# Mutating a nanobody against a HigA antidote protein

The surface this nanobody covers is a patchwork of helices and loops, with hydrophobic side chains, exposed backbone and charged groups all on offer. It belongs to a HigA family addiction module antidote from Betaproteobacteria.

Target sequence: MGMHNPPHPGQLIQHEVIVPLGLSLEQAADKFQVDVQYLGAVLAGQVELSTELAKGLEDAGVSTARAWLAMQSAFDRSRAV

Starting nanobody: EVQLQESGGGLVQAGGSLRLSCAASGRTDSITAMGWFRQAPGKEREFVAEITWKKGRTYYADSVKGRFTISRDNAKNTVYLQMNSLKPEDTAVYYCAARTPDGLFGYYWGQGTQVTVSS

In silico complex, binder last:
Amino acid sequence: MGMHNPPHPGQLIQHEVIVPLGLSLEQAADKFQVDVQYLGAVLAGQVELSTELAKGLEDAGVSTARAWLAMQSAFDRSRAV
Amino acid sequence: EVQLQESGGGLVQAGGSLRLSCAASGRTDSITAMGWFRQAPGKEREFVAEITWKKGRTYYADSVKGRFTISRDNAKNTVYLQMNSLKPEDTAVYYCAARTPDGLFGYYWGQGTQVTVSS
């Protein structure tokens, strides 16, 4: 079941993961093992969450890659009118 | 469904050391990371350190890097925080925290253990 009007996954990463840990963008990119400029774009809602980032989140112990990709899919469906 | 119990807190002089322990019980097979947060009086709870359960990757707050070391014993479902070169500003209640997949973004929390560093 998807959320009605779900947020971009980058908003969830920013507010639910990065802020509580007090991470800078560079520290978060290192933690999730992704490019810093790419991560910034995802957090701004400008690009989709990739499989690479989903795996990096999972490897850092933050949910599962499947859950993150499902959130991206739910966001994509909510934008398709 | 995960319970966490901290131990090892106490009073120590500045420059000294303490080792905190946190044992997990309950549905521990789902733990993906464990770590420590701390809260000083009148301040927000802040991140201290975390270790991932399978690969053992560690993360530290800048204020403790080089002084604190997190480690784990998966067989005992226990995480440790070795605190060296302690400063008065490290004085806080230290909370053990555990991540699970069903918690999504959140943590299970322990009751906390007091660490007091005197000058």

Residues are numbered sequentially along each chain, not by an antibody scheme. At the start, the binder's CDR3 lies against target Leu12, Glu16 and Trp68, CDR1 meets the loop at Gly61, and CDR2 reaches Lys31, Gln33, Asp59 and Ala60. The framework touches target Leu21 and Gln27.

Every structure and outcome here is computed, and none is measured. Each variant is compared with the baseline, the best design up to that point.

## 1. R57V

Binder Arg57, in CDR2, hydrogen bonds to the backbone of target Lys31 and to Gln33, against which it also packs. Valine here is predicted to be very harmful, and the complex cannot be modelled with confidence. Its short, nonpolar side chain probably cannot replace arginine's reach or hydrogen bond donors.

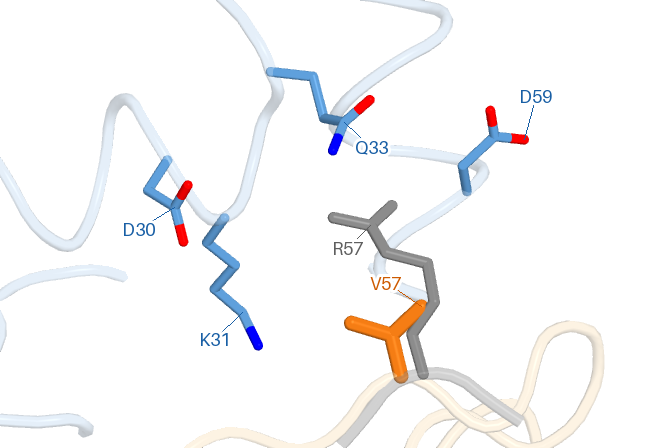
R57V near target Lys31 and Gln33, with the old side chain gray, the new one orange and target residues blue. Only one of the repeated predictions is pictured each time, with dashes for its possible hydrogen bonds; some don't hold up in repeat predictions, and the text doesn't count them.

## 2. F105L/Y107H

In CDR3, Phe105 packs against target Leu12, Glu16 and Trp68, while Tyr107 only grazes Leu21. The pair of mutations is expected to reduce affinity sharply, leaving no reliable binding position. Loss of the well-packed phenyl ring is a plausible cause, but the two effects cannot be separated.

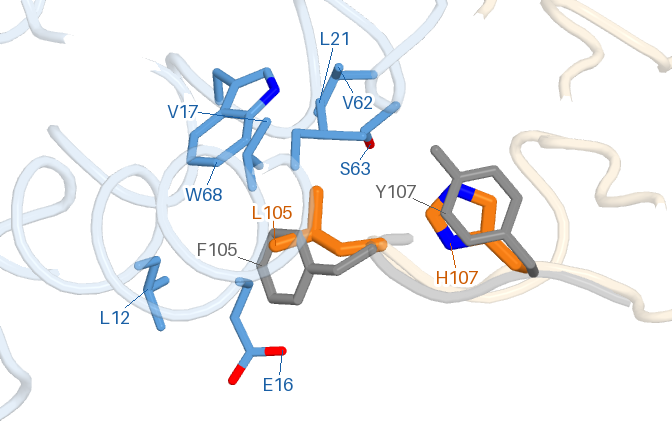
F105L/Y107H with target Leu12, Glu16, Leu21 and Trp68.

## 3. R57Y

Tyrosine replaces the arginine that bonds to target Lys31 and Gln33. This is predicted to be severely harmful, with no dependable placement of the binder. Tyrosine can donate a hydrogen bond, but its rigid, neutral ring is probably a poor substitute for a flexible, charged chain.

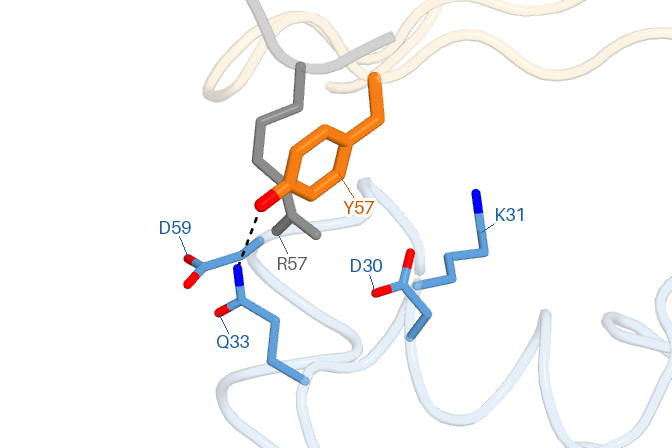
R57Y beside target Asp30, Lys31, Gln33 and Asp59.

## 4. Y59S

Binder Tyr59, in CDR2, rests against target Lys31. With serine, affinity is expected to fall steeply, and the binding mode becomes uncertain. Serine keeps a hydroxyl but may offer too little nonpolar surface to pack here.

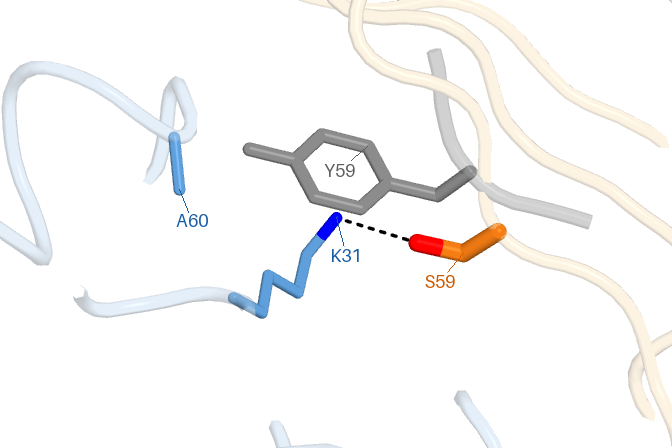
Y59S next to target Lys31 and Ala60.

## 5. T32D

Thr32 of CDR1 packs on target Gly61 and hydrogen bonds to its backbone. Aspartate is predicted to be very harmful, and no convincing complex emerges. A likely reason is that a carboxylate cannot donate a hydrogen bond as a hydroxyl does, and is costly to bury.

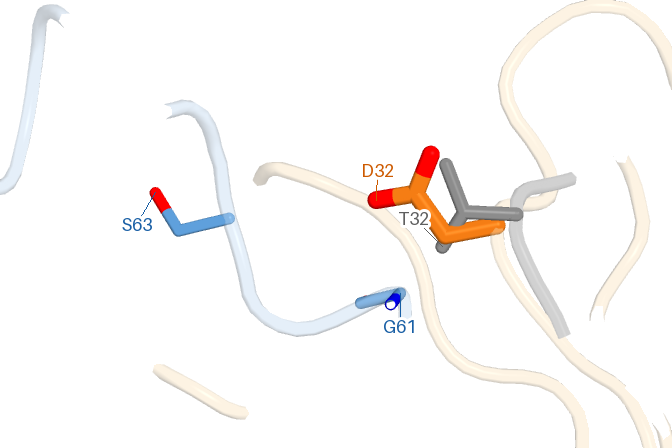
T32D, laid onto the earlier design's pose, with target Gly61 and Ser63.

## 6. Y59R/P101Q

Binder Tyr59 leans on target Lys31, and Pro101 of CDR3 brushes Ser63 and Thr64. Together these mutations are expected to reduce affinity greatly, and the binder's position is unresolved. Arginine could repel Lys31, or losing proline could loosen CDR3; neither is tested alone.

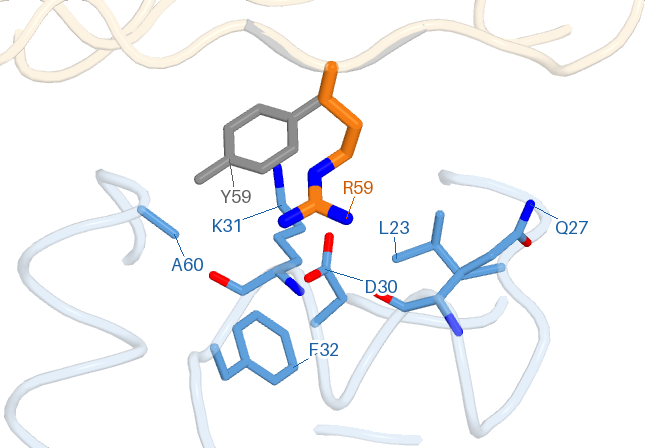
Y59R, laid onto the earlier design's pose, near target Leu23, Asp30 and Lys31.

## 7. G103L/L104M

In CDR3, Gly103 has no lasting target contact, and Leu104 lightly touches target Val62, Ser63 and Met71. The combination is predicted to be helpful and becomes the baseline.

Met104 packs against target Ser63, Trp68 and Met71, and binder Pro101 settles onto Thr64. Leu103 still makes no stable contact. Methionine's longer, flexible chain may fit this largely hydrophobic patch better, though leucine could also contribute by restricting the loop.

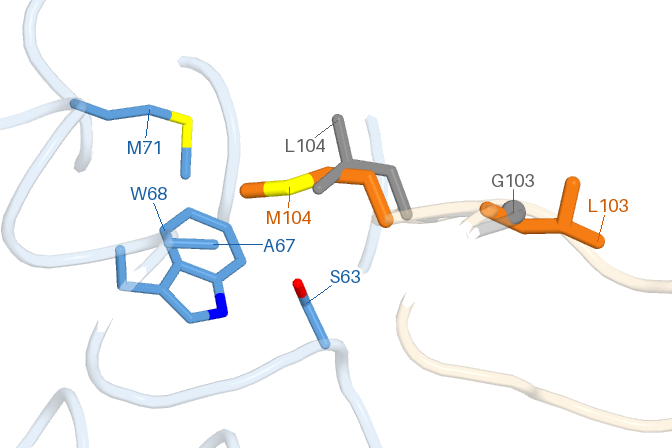
G103L/L104M with target Ser63, Trp68 and Met71.

## 8. T52S/R57Y

Thr52 of CDR2 packs on target Ala60. In the current baseline, Arg57 bonds to the backbones of target Asp30 and Lys31 and packs on Gln33. This variant is expected to reduce affinity, so it is set aside.

Ser52 stays against Ala60 and adds a hydrogen bond to the backbone of target Asp59. Tyr57 gives up arginine's contacts and packs on Asp59. Binder Lys55 trades its salt bridge with Asp59 for packing, and Pro101 leaves Thr64. The lost polar contacts probably outweigh the new one, consistent with R57Y alone.

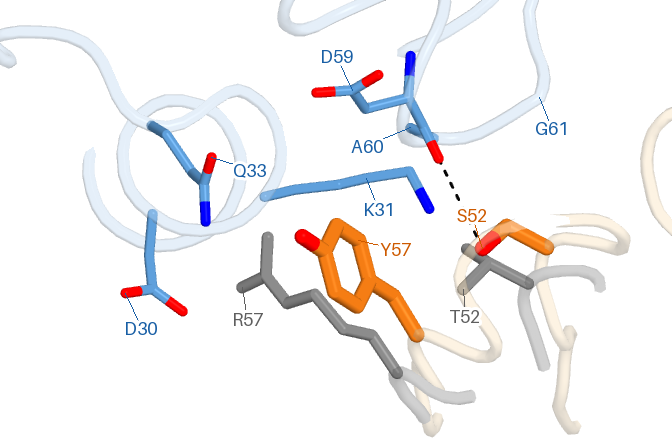
T52S/R57Y among target Asp30, Lys31, Gln33, Asp59 and Ala60.

## 9. Y107F

This mutation removes the hydroxyl from binder Tyr107, which makes only glancing contact with target Leu21. It is expected to enhance affinity and joins G103L/L104M in the baseline. Phe107 has no persistent target contact, and binder Pro101 loses its packing on Thr64, so the contacts do not explain the gain.

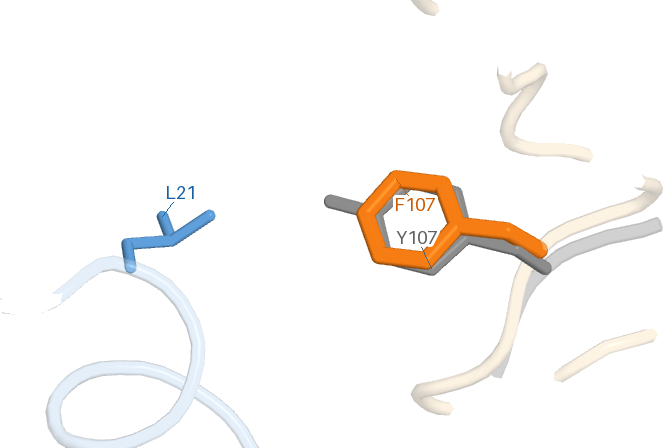
Y107F near target Leu21.

## 10. A33F

Ala33 of CDR1 just reaches target Ala60. Phenylalanine is predicted to be highly harmful, with no trustworthy arrangement of the two proteins. There may simply be no room for a ring so close to the target.

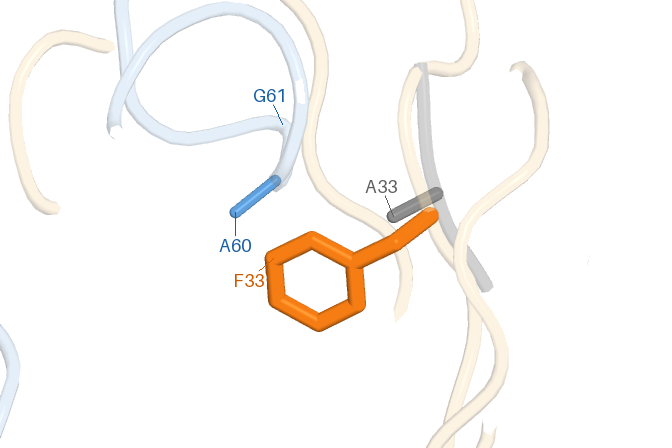
A33F beside target Ala60 and Gly61.

## 11. T32S

Serine replaces the threonine that packs on target Gly61 and bonds to its backbone. The mutation is predicted to be harmless but brings no clear gain, so the baseline keeps threonine. Ser32 preserves both interactions. Taken with T32D, this suggests that the hydroxyl matters and the methyl group is dispensable.

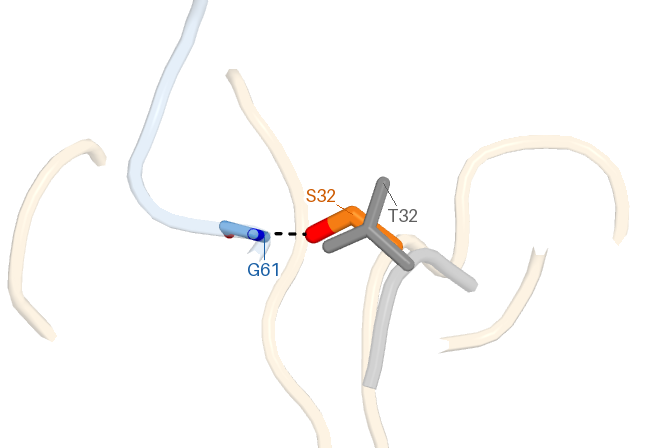
T32S against target Gly61.

## 12. F105K

Binder Phe105 sits against target Leu12, Glu16 and Trp68. Lysine here is expected to reduce affinity.

Lys105 finds no steady partner, even in Glu16, and the binder shifts. Its Arg57 loses packing on target Gln33, and Arg99 on Gly61. New contacts do not compensate: binder Lys55 packs on Asp59, while Pro101 makes a backbone hydrogen bond to Ser63 and Leu103 packs on it. The phenyl ring appears to anchor the binder in a way a charged chain cannot.

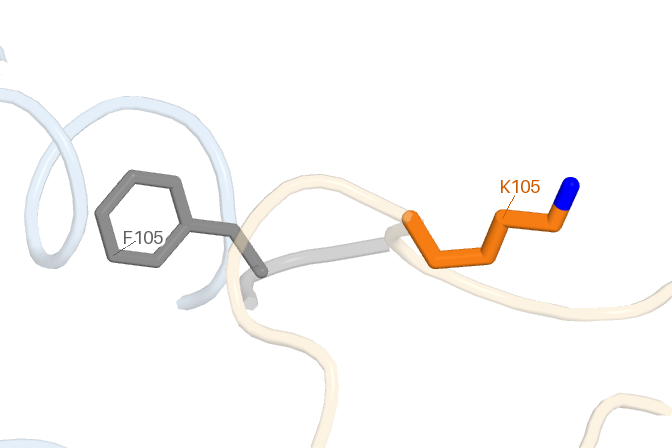
F105K, with the old binder laid onto the new pose and no target residue close enough to draw.

## 13. R99H

Arg99 of CDR3 packs on target Gly61. Histidine is predicted to be very harmful, leaving the docking in doubt. Its shorter side chain may fail to lie along the target loop as arginine does.

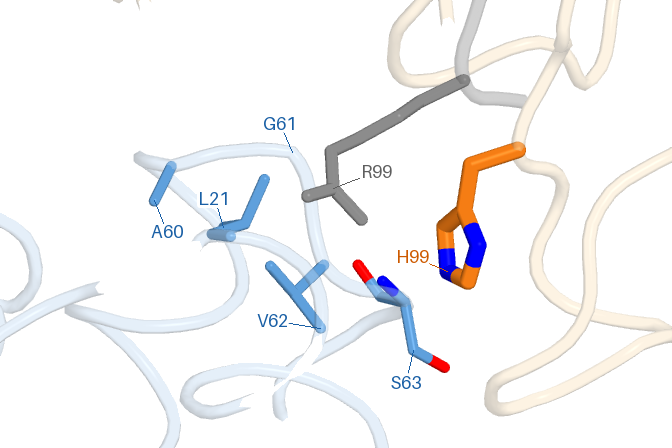
R99H near target Ala60, Gly61 and Val62.

## 14. R99Y

Tyrosine now replaces the same arginine against target Gly61. A large loss of affinity is expected, again without a credible complex. Since both rings fare badly, the position seems to need arginine's flexibility, length or charge, though the contacts do not reveal which.

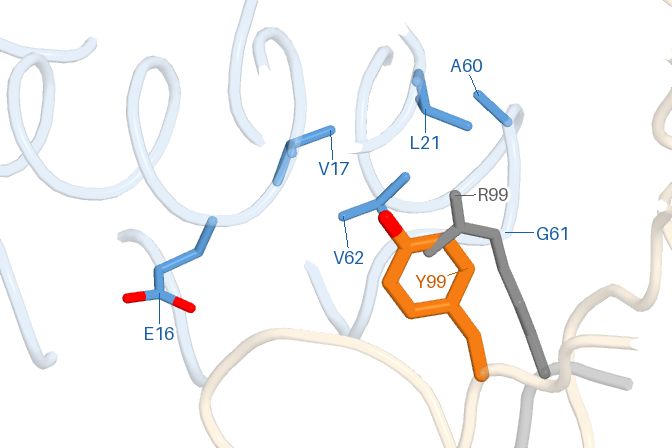
R99Y with target Leu21, Gly61 and Val62.

## 15. Y59A/F105P

Binder Tyr59 now both packs on target Lys31 and bonds to its backbone, while Phe105 covers Leu12, Glu16 and Trp68. The double mutation is predicted to be severely harmful, and no binding position is well supported. It removes two packed rings, and proline may distort CDR3, so neither mutation can be singled out.

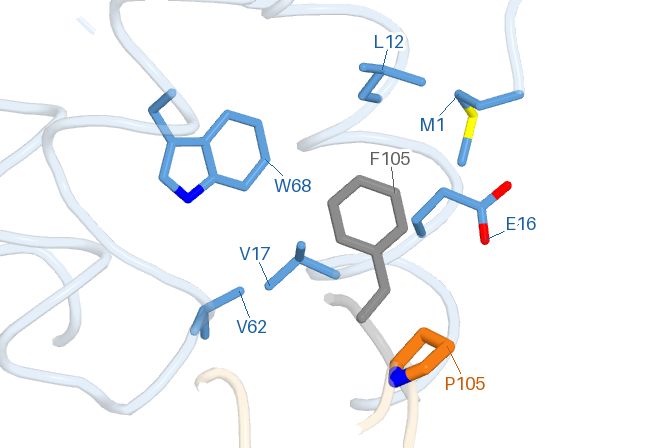
F105P, laid onto the earlier design's pose, near target Leu12, Glu16 and Trp68.

## 16. Y59T

Threonine replaces the tyrosine that packs on target Lys31 and bonds to its backbone. The mutation is predicted to be helpful and is carried into the baseline.

Thr59 hydrogen bonds to Lys31 and packs on target Leu23, while binder Arg99 gains packing on Val62. Threonine probably suits the site by pairing a hydroxyl for the lysine with a methyl group for the leucine. Serine lacks that methyl, which may explain its poor result, although it was tried on an earlier baseline.

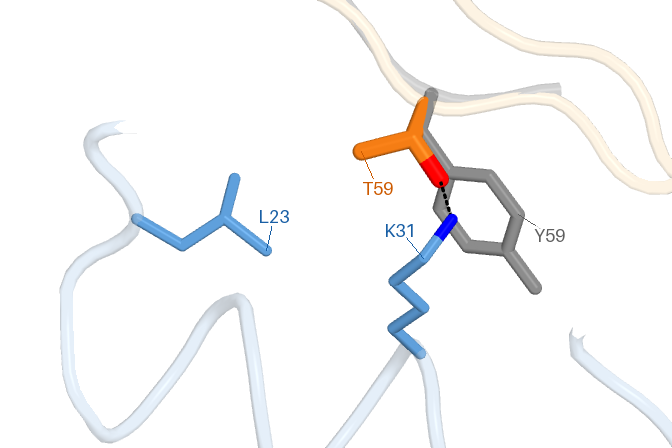
Y59T between target Leu23 and Lys31.

## 17. F105N

In this baseline, binder Phe105 packs against target Leu12, Glu16, Trp68 and Met71. Asparagine is expected to reduce affinity greatly.

Asn105 packs on Glu16 and hydrogen bonds to it, but abandons the hydrophobic residues. Binder Arg57 also loses its bond to the backbone of target Asp30. A new hydrogen bond apparently cannot repay the loss of so much nonpolar packing.

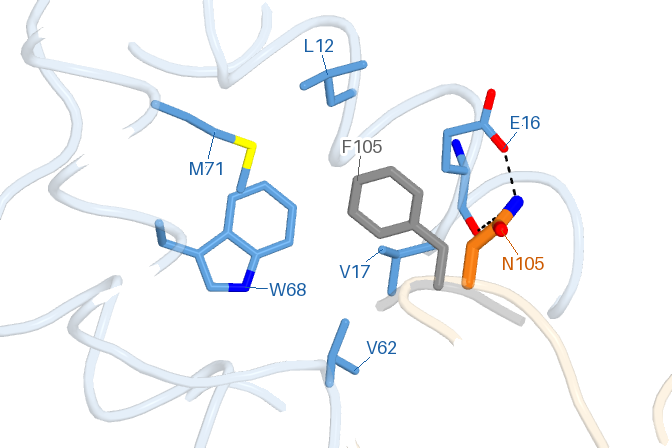
F105N among target Leu12, Glu16, Trp68 and Met71.

## The final design

The best design is variant 16, carrying Y59T/G103L/L104M/Y107F. It is predicted to bind far better than the starting nanobody, with a confidently modelled interface.

Final nanobody: EVQLQESGGGLVQAGGSLRLSCAASGRTDSITAMGWFRQAPGKEREFVAEITWKKGRTTYADSVKGRFTISRDNAKNTVYLQMNSLKPEDTAVYYCAARTPDLMFGFYWGQGTQVTVSS

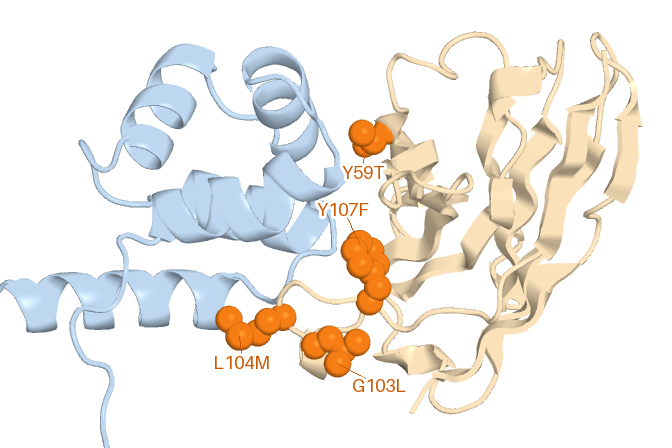
The final complex, with the target pale blue, the binder pale orange and side chains that differ from the start as orange spheres.

## What this target wants from a binder

The predictions favor hydrophobic CDR3 side chains on the target patch around Leu12, Trp68 and Met71. Phe105 fares best, and a charged or polar replacement is unfavorable. Met104 packs on target Met71, though its benefit is seen only together with Leu103. Phenylalanine is preferred to tyrosine at binder position 107, for reasons that remain unclear.

At the target's Gly61 loop, the models favor a small hydroxyl side chain at binder position 32, alanine at 33 and arginine at 99. They disfavor aspartate at 32 and rings at 33 or 99.

In CDR2, they favor Arg57, which in the final model forms a salt bridge with target Asp30, bonds to its backbone and packs on Gln33. Valine and tyrosine are poor substitutes. Position 59 does best with threonine, serving both target Leu23 and Lys31, and poorly with serine.

Other binder contacts are present in both the starting and final models but are never mutated on their own: the salt bridges from Glu50 to target Lys31 and from Lys55 to Asp59, the hydrogen bond from Asp62 to Gln27, and the packing of Phe47 on Leu21 and Thr52 on Ala60.